# Designing a minibinder against Cohnella RPN8/RPN11

This site asks a small, soluble protein to cover a hydrophobic patch with charged residues at its edges. The target is the Cohnella proteasome lid subunit RPN8/RPN11, which contains a Jab1/MPN metalloenzyme (JAMM) motif. All structures and outcomes here were computed, and binding was never measured.

Target sequence: MRHSPEVQMTEQLLRALIEGCREAIPLEACGVLLGASDDAVLAVHDAVFIPNAAAAPEASFAFEPSAWIAAAFAAQKSRRLVVGFFHSHPASPPLPSDRDLRGWDGFGCHLIIGFRPSEAVRAYKANDDGTWEGLRLSLL

Starting binder, 81 residues: LEFLRAVFSAPGLTDEQIVEAMVEQAKKEGDRESLAVVLMYIRSGGGKFDEEKIEEIAEEVKDMSAEEIDAELDEWLKENR

Modelled complex:
């Protein structure tokens, strides 16, 4: 994306995403976002949870490889596009850590769902210098 | 092309983990397109996504039959296990 798009999703989808992440506490949840995008809007139509296979899942995430690839193929077969990724911070704000910053090559958007001091969701894109920039998140 | 861009971006996975999972999944699907996309990933060498390189590889693979691709994937598995 050459511009900073607005990220859009229904309130219903956002609630389902937060609740799914809440159910994983104290572990980080993670997954893939499906939808459509253009220069102005990145629309999230669905979120697919992928099992977290990280060695220390309370403080990091990694996609379980078979589950990720199965989800990617399923999206391809149903002609749904991957538009980004998400993960949660069970005990911290939705701000990227150094590990988060290194783990994403900037494809699409990245949502972080944080639960402390209260639940909040932030959307990000990667800048050319590897930093993350916050995106506007609009509920439909 | 959009599928491969997403696969190159998967957080925390090695190229070997991706290829092994992709080969397994594509063989379950069985269709040429699923097999072709895996071969394209393998020929790209993984790593960072390079659209021009992927498009060149797509031209090389476009005329291969599912059987030819499957055989090449089987050979890759024998050499990389």
């Amino acid at each position: 994306m050459r511009h900073s798009p607005e990220v859009q999703m229904t309130e219903q989808l956002l609630r389902a995403l937060i609740e799914g992440c809440r159910e994983a506490i104290p572990l980080e949840a993670c997954g893939v976002l499906l939808g459509a995008s253009d220069d102005a809007v990145l629309a999230v139509h669905d979120a697919v949870f992928i099992p977290n296979a990280a060695a220390a899942p309370e403080a990091s995430f990694a996609f379980e490889p078979s589950a990720w690839i199965a989800a990617a193929f399923a999206a391809q077969k149903s002609r749904r596009l991957v538009v980004g990724f998400f993960h949660s911070h069970p005990a911290s704000p939705p701000l990227p850590s150094d590990r988060d910053l290194r783990g994403w090559d900037g494809f699409g958007c990245h949502l972080i769902i944080g639960f402390r001091p209260s639940e909040a969701v932030r959307a990000y894109k990667a800048n050319d210098d590897g930093t993350w920039e916050g995106l506007r998140l609009s509920l439909l | 092309l959009e599928f491969l861009r997403a696969v190159f971006s998967a957080p925390g996975l090695t190229d070997e983990q991706i290829v092994e999972a992709m080969v397994e999944q594509a063989k379950k699907e069985g269709d040429r397109e699923s097999l072709a996309v895996v071969l394209m990933y393998i020929r790209s060498g993984g790593g960072k996504f390079d659209e021009e390189k992927i498009e060149e590889i797509a031209e090389e693979v476009k005329d291969m039959s599912a059987e030819e691709i499957d055989a090449e994937l089987d050979e890759w598995l024998k050499e990389n296990r």

A target helix presented Trp68, Ile69, Phe73, Gln76 and Lys77, beside a surface containing Phe61, Phe63, Phe85, Asp105 and Phe107. Below, residues numbered 61 or higher are the target's, and lower numbers are the binder's.

## Round 1: Gly12Asn/Val38Thr

Gly12Asn/Val38Thr improved predicted binding and became the working design. In the binder's loop, Gly12 had only grazed Ala62, whereas Asn12 packed against it and hydrogen-bonded to the Phe61 backbone, a natural use for an amide. Position 38, in helix 3, stayed marginal to Phe73. Neither substitution was tested alone.

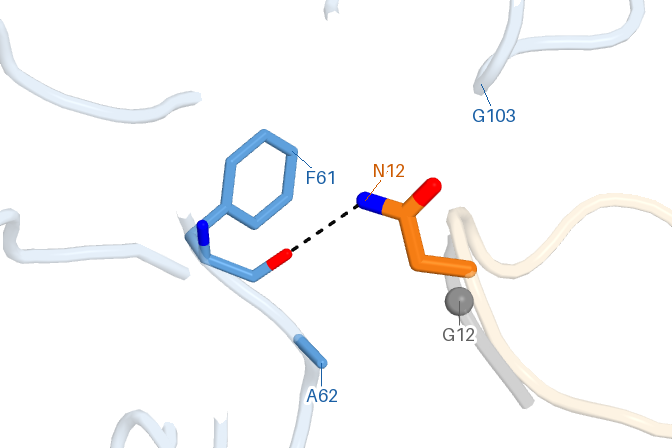
Gly12Asn near Phe61, Ala62 and Gly103, with the old residue gray, the new orange and the target's residues blue. Dashes in these pictures mark polar contacts in a single prediction; a bond that most other predictions lack is treated as absent in the text.

## Round 2: Glu2Gln/Arg5Glu/Ser9His

With Glu2Gln/Arg5Glu/Ser9His, all in helix 1, predicted binding was reduced. Glu5 replaced the arginine's salt bridge to Asp105 with a like charge, a plausible cost. His9 kept the serine's hydrogen bond to Asp105 but lost Phe85, while Gln2 still met Leu81.

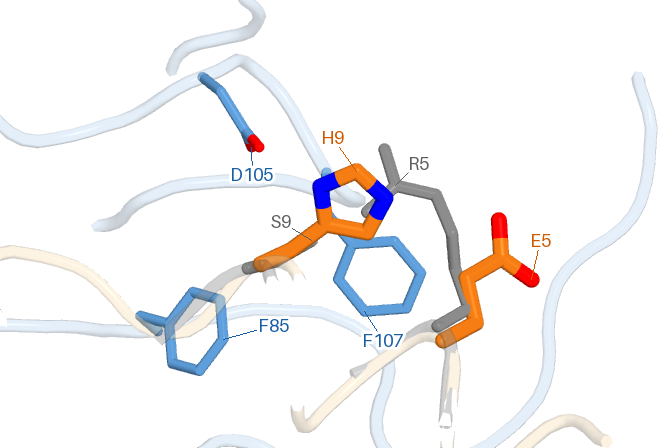
Ser9His and Arg5Glu beside Phe85, Asp105 and Phe107.

## Round 3: Ala6Tyr/Met22Phe

Ala6Tyr/Met22Phe sharply reduced predicted binding. Both rings kept their predecessors' partners: Val82 and Phe107 for position 6, Ile69 and Phe73 for position 22 in helix 2. Arg5 lost its contacts, suggesting that added bulk shifted helix 1.

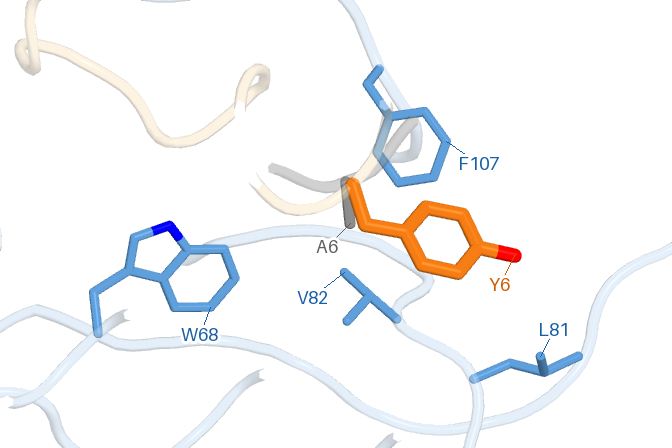
Ala6Tyr among Trp68, Leu81, Val82 and Phe107.

## Round 4: Arg5Tyr/Leu13Ala/Ala21Leu

Predicted binding was reduced by Arg5Tyr/Leu13Ala/Ala21Leu. Tyr5 retained Phe107 but could not form the Asp105 salt bridge. Shortening the loop's Leu13 removed packing against Phe63, Pro65 and Trp68, and Leu21 kept Pro65 but lost Ile69. Any of these could have contributed.

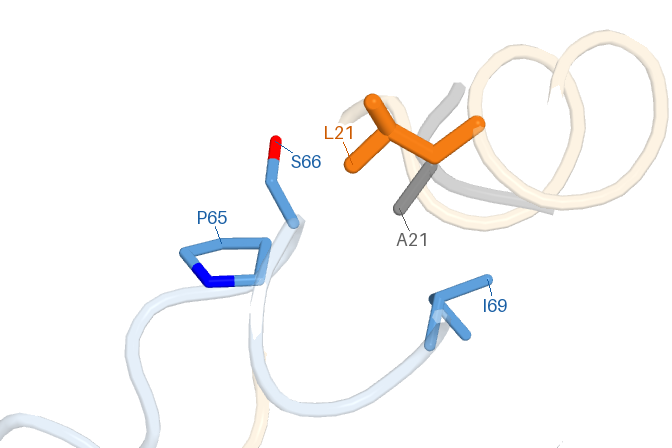
Ala21Leu near Pro65, Ser66 and Ile69.

## Round 5: Pro11Glu/Ser34Tyr

Pro11Glu/Ser34Tyr left predicted binding greatly reduced. Pro11 had nestled against Phe61, Phe63 and Phe85; glutamate, poorly suited to such nonpolar surroundings, retained only Phe61. Tyr34 in helix 3 added contacts with Gln76 and Lys77, but Asp31 lost its salt bridge to Lys77.

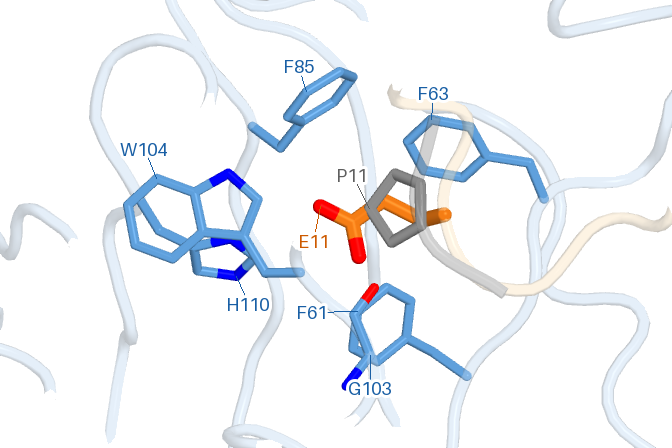
Pro11Glu with Phe61, Phe63, Phe85, Gly103, Trp104 and His110.

## Round 6: Phe3Leu/Val37Tyr

Phe3Leu/Val37Tyr improved predicted binding, and both were carried forward. Leu3 preserved the phenylalanine's packing against Ala72, Phe73 and Gln76, while Tyr37 turned a glancing contact with Gln76 into a firm one. Ala6 and Val7 gained Trp68 and Ile69 respectively, perhaps because helix 1 sat more snugly.

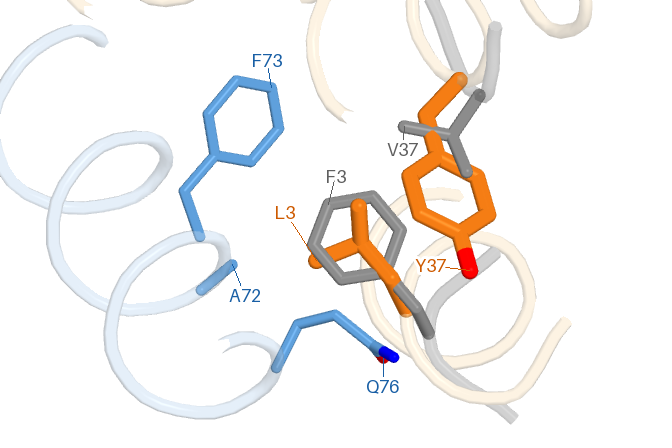
Phe3Leu and Val37Tyr around Ala72, Phe73 and Gln76.

## Round 7: Glu29Leu/Leu35Tyr

After Glu29Leu/Leu35Tyr, predicted binding was essentially unchanged, and neither was kept. Leu29 traded the Lys77 salt bridge for packing against Phe73, possibly an even exchange. Position 35 had no lasting target contact either way.

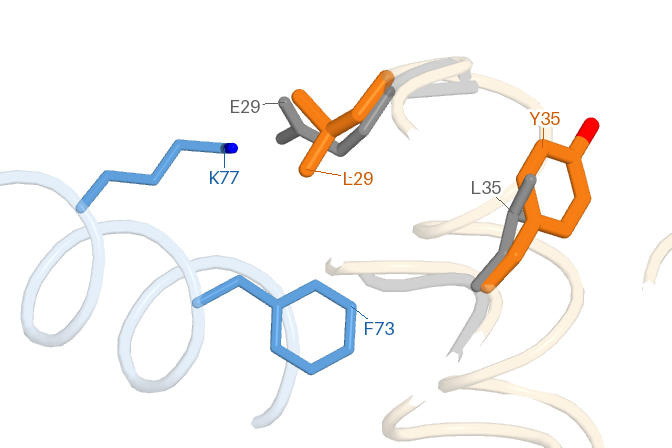
Glu29Leu and Leu35Tyr, shown with Phe73 and Lys77.

## Round 8: Ala6Gln/Met22Phe/Ile42Tyr

Ala6Gln/Met22Phe/Ile42Tyr reduced predicted binding substantially. Gln6 exchanged Trp68 for Phe107, Phe22 kept the methionine's partners, and position 42 stayed off the interface. As in round 3, enlarging positions 6 and 22 together dislodged Arg5 from Asp105 and Phe107.

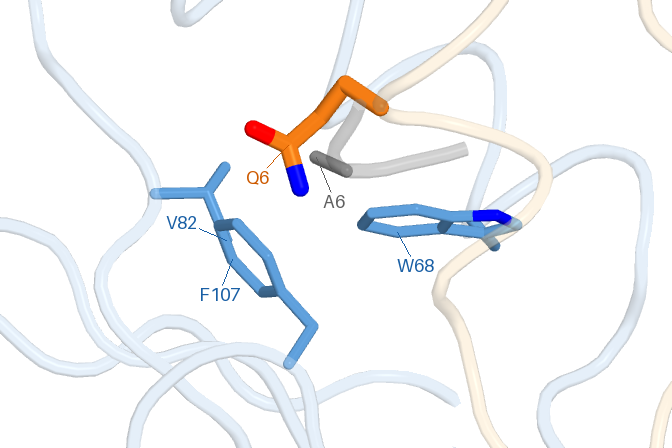
Ala6Gln beside Trp68, Val82 and Phe107.

## Round 9: Glu2Arg/Glu24Asp/Asp31Asn

Glu2Arg/Glu24Asp/Asp31Asn left predicted binding about level, so the working design stood. Position 2 packed against Leu81 with either charge, and Asp24 gave up only a faint contact with Ser66. Lys77 lost its salt bridges to positions 29 and 31, suggesting that these were dispensable here.

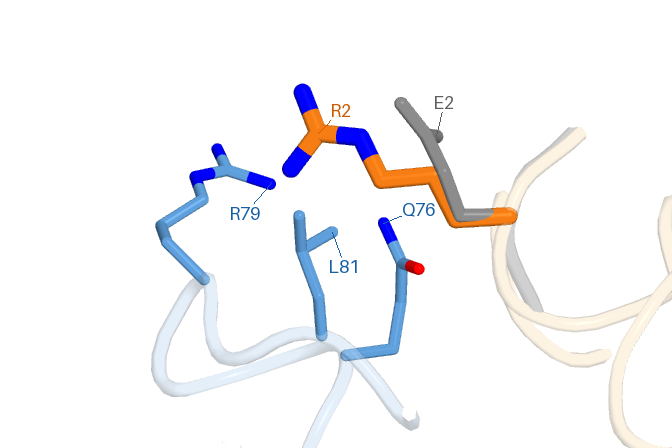
Glu2Arg near Gln76, Arg79 and Leu81.

## Round 10: Gln25Tyr/Ala26Trp

A large reduction in predicted binding followed Gln25Tyr/Ala26Trp. Tyr25 kept Ile69, Ala70 and Phe73 and hydrogen-bonded to Lys77, which lost its bridge to Glu29. Trp26 found no stable target contact where alanine had brushed Phe73. Two large rings may have crowded helix 2.

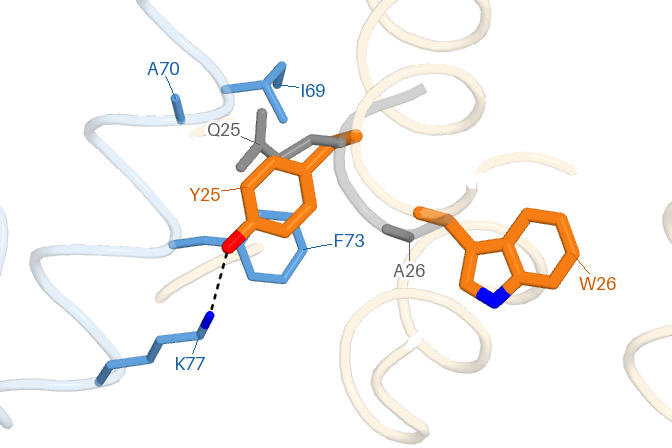
Gln25Tyr and Ala26Trp with Ile69, Ala70, Phe73 and Lys77.

## Round 11: Asn12Gly/Met22Phe/Asp31Glu

Under Asn12Gly/Met22Phe/Asp31Glu, predicted binding was much reduced. Gly12 forfeited the Phe61 hydrogen bond, and Glu31 only skimmed Lys77. Phe22 again kept Ile69 and Phe73, yet its recurrence in large losses suggested that a rigid ring fitted less well than flexible methionine.

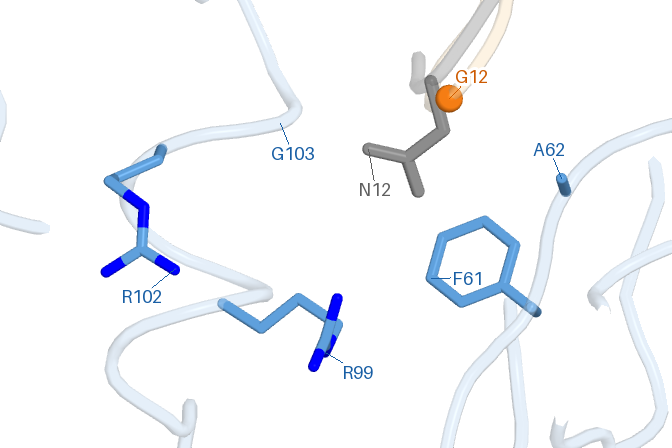
Asn12Gly amid Phe61, Ala62, Arg99, Arg102 and Gly103.

## Round 12: Leu3Gln/Phe8Asn/Ser9Leu

Leu3Gln/Phe8Asn/Ser9Leu markedly reduced predicted binding. Polar Gln3 abandoned Ala72, Phe73 and Gln76 for Leu81 and the Val82 backbone. Leu9 lost Phe85 and could not hydrogen-bond to Asp105, while Asn8 dropped a marginal contact with that aspartate. With Arg5 also detached, helix 1 had lost several likely anchors.

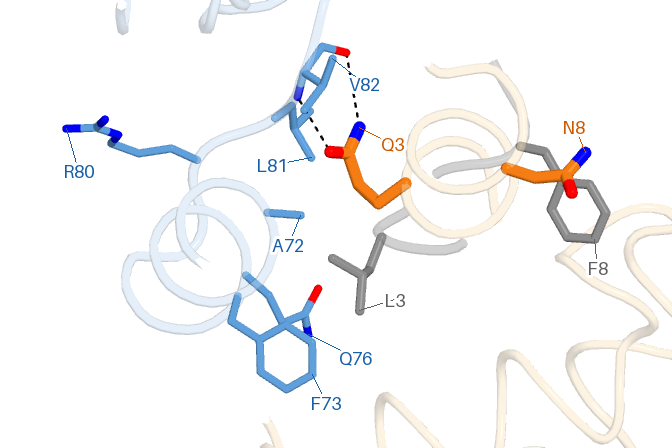
Leu3Gln and Phe8Asn, with Ala72, Phe73, Gln76, Arg80, Leu81 and Val82.

## Round 13: Leu13Tyr/Gln25Met/Asp31Val

Predicted binding was strongly reduced with Leu13Tyr/Gln25Met/Asp31Val. Tyr13 kept Trp68 but lost Phe63, Met25 matched the glutamine's contacts, and Val31 gave up the Lys77 salt bridge. Since losing that bridge had been tolerated in round 9, position 13 was a reasonable suspect.

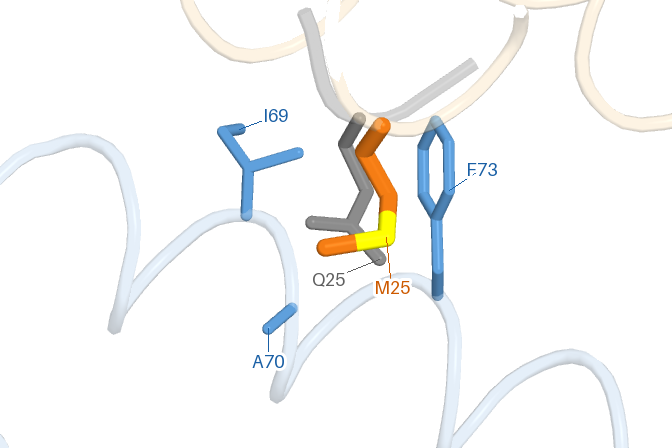
Gln25Met against Ile69, Ala70 and Phe73.

## Round 14: Val7Ile/Ala26Leu

Val7Ile/Ala26Leu reduced predicted binding. Ile7 added Ala72 to its contact with Ile69, but Glu2 lost Leu81 and Ala6 lost Trp68, hinting at a displaced helix. Leu26, like tryptophan before it, failed to engage the target.

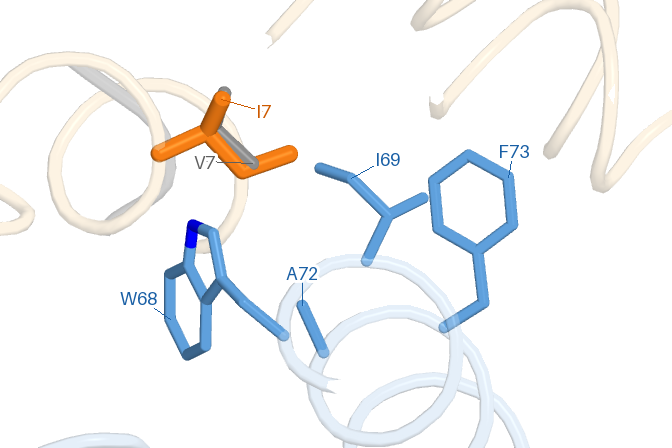
Val7Ile near Trp68, Ile69, Ala72 and Phe73.

## Round 15: Ile18Thr/Met22Lys/Gln25Asn

Ile18Thr/Met22Lys/Gln25Asn greatly reduced predicted binding, and the binder could not be placed reliably. The original helix 2 residues had all touched Ile69, with Met22 and Gln25 also covering Phe73. Shorter polar side chains and a charge probably suited this hydrophobic ridge poorly.

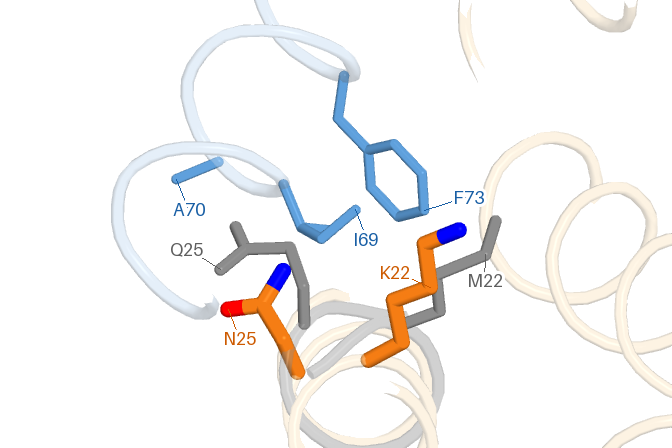
Gln25Asn and Met22Lys, laid onto the earlier design's pose, beside Ile69, Ala70 and Phe73.

## Round 16: Ala10Ser/Asp31Glu/Ser34Phe

With Ala10Ser/Asp31Glu/Ser34Phe, predicted binding improved, and all three joined the working design. The loop's Ser10 lost Phe63 but added a hydrogen bond to Trp68. Phe34 spanned Phe73, Gln76 and Lys77, where serine had met only Phe73. Together these gains may have outweighed the salt bridge that Glu31 relinquished.

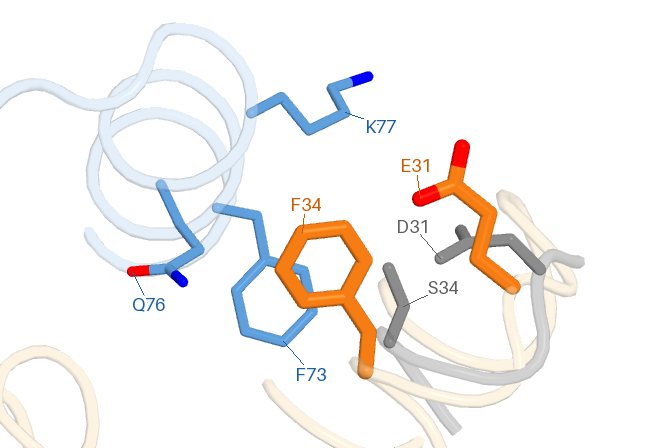
Ser34Phe and Asp31Glu near Phe73, Gln76 and Lys77.

## Round 17: Glu2Met/Glu33Ala

Glu2Met/Glu33Ala steeply reduced predicted binding. Met2 still packed against Leu81, while Ala33 removed helix 3's hydrogen bond to Gln76. That bond may have mattered, although the contacts hardly explained so large a loss.

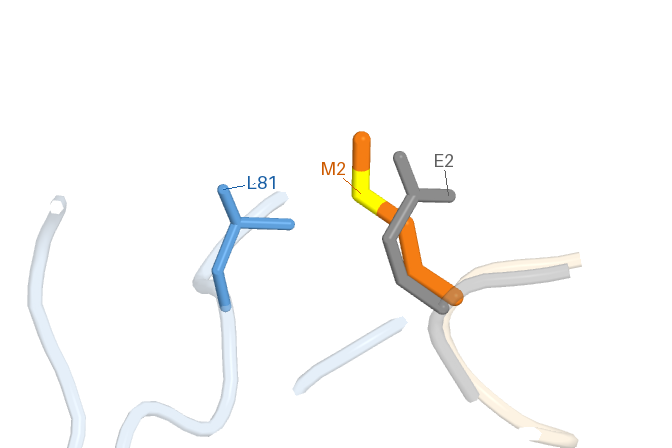
Glu2Met beside Leu81.

## Round 18: Arg5Asp/Glu29Lys/Phe34Tyr

For Arg5Asp/Glu29Lys/Phe34Tyr, predicted binding was heavily reduced. Asp5 largely withdrew from Phe107, Lys29 lost the Lys77 salt bridge, and Tyr34 retained only Phe73. Both charge reversals may also have introduced repulsion, from Asp105 and Lys77 respectively.

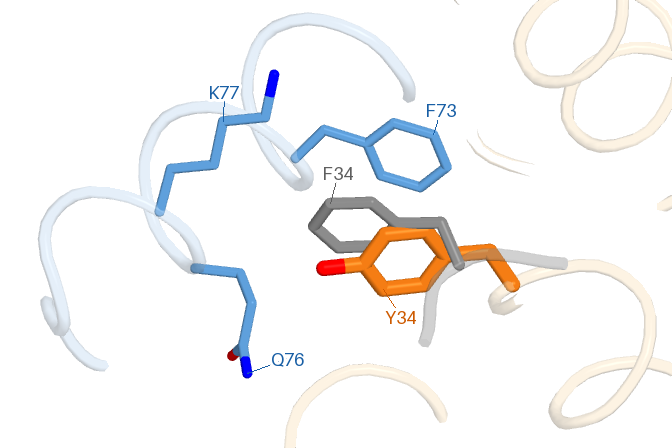
Phe34Tyr with Phe73, Gln76 and Lys77.

## Round 19: Leu3Phe/Asn12Gly

Leu3Phe/Asn12Gly made no appreciable difference to predicted binding and was not kept. Phe3 had the same partners as leucine. Gly12 lost the Phe61 hydrogen bond, while Pro11 gained a backbone bond to Phe63, possibly compensating. Neither Leu3 nor Asn12 appeared essential in this background.

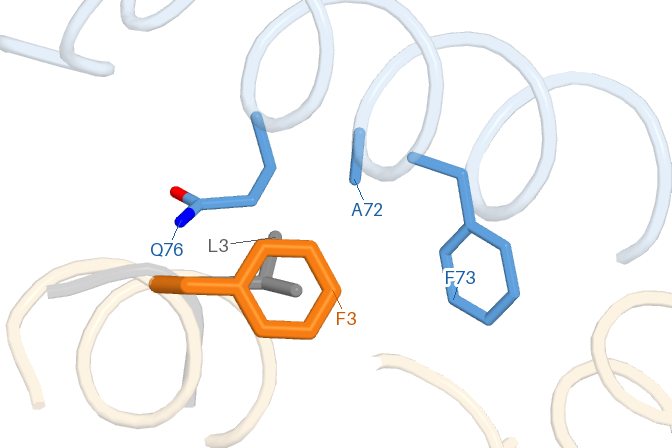
Leu3Phe against Ala72, Phe73 and Gln76.

## The resulting design

The best design came from round 16 and carried Phe3Leu/Ala10Ser/Gly12Asn/Asp31Glu/Ser34Phe/Val37Tyr/Val38Thr. Its predicted binding was greatly improved over the start, and its interface was modelled with confidence.

Final sequence: LELLRAVFSSPNLTDEQIVEAMVEQAKKEGEREFLAYTLMYIRSGGGKFDEEKIEEIAEEVKDMSAEEIDAELDEWLKENR

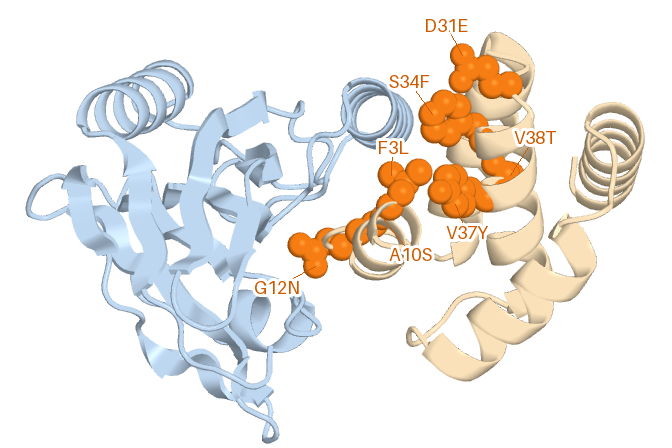
The final complex, with the target pale blue, the binder pale orange and side chains differing from the start as orange spheres.

## What this target wants

Substitutions always came in groups, so individual preferences remained inferences. The predictions favored nonpolar cover for the target's helix: leucine or phenylalanine at binder position 3, Met22 and Gln25 across Ile69 and Phe73, and Phe34 across Phe73, Gln76 and Lys77. In the loop, they favored Pro11 among the target's phenylalanines and Leu13 against Phe63.

The favored polar contacts were Ser9 with Asp105, Ser10 with Trp68 and Glu33 with Gln76, alongside an Arg5 that lay against Phe107 near Asp105. Asn12 and the Lys77 salt bridges seemed more negotiable.

The predictions disfavored combinations that enlarged Ala6 or Ala26, put phenylalanine or lysine at 22, placed tyrosine at 34, or introduced acids at 5 or 11 or lysine at 29. Overall, they favored closely fitting side chains over simply adding bulk.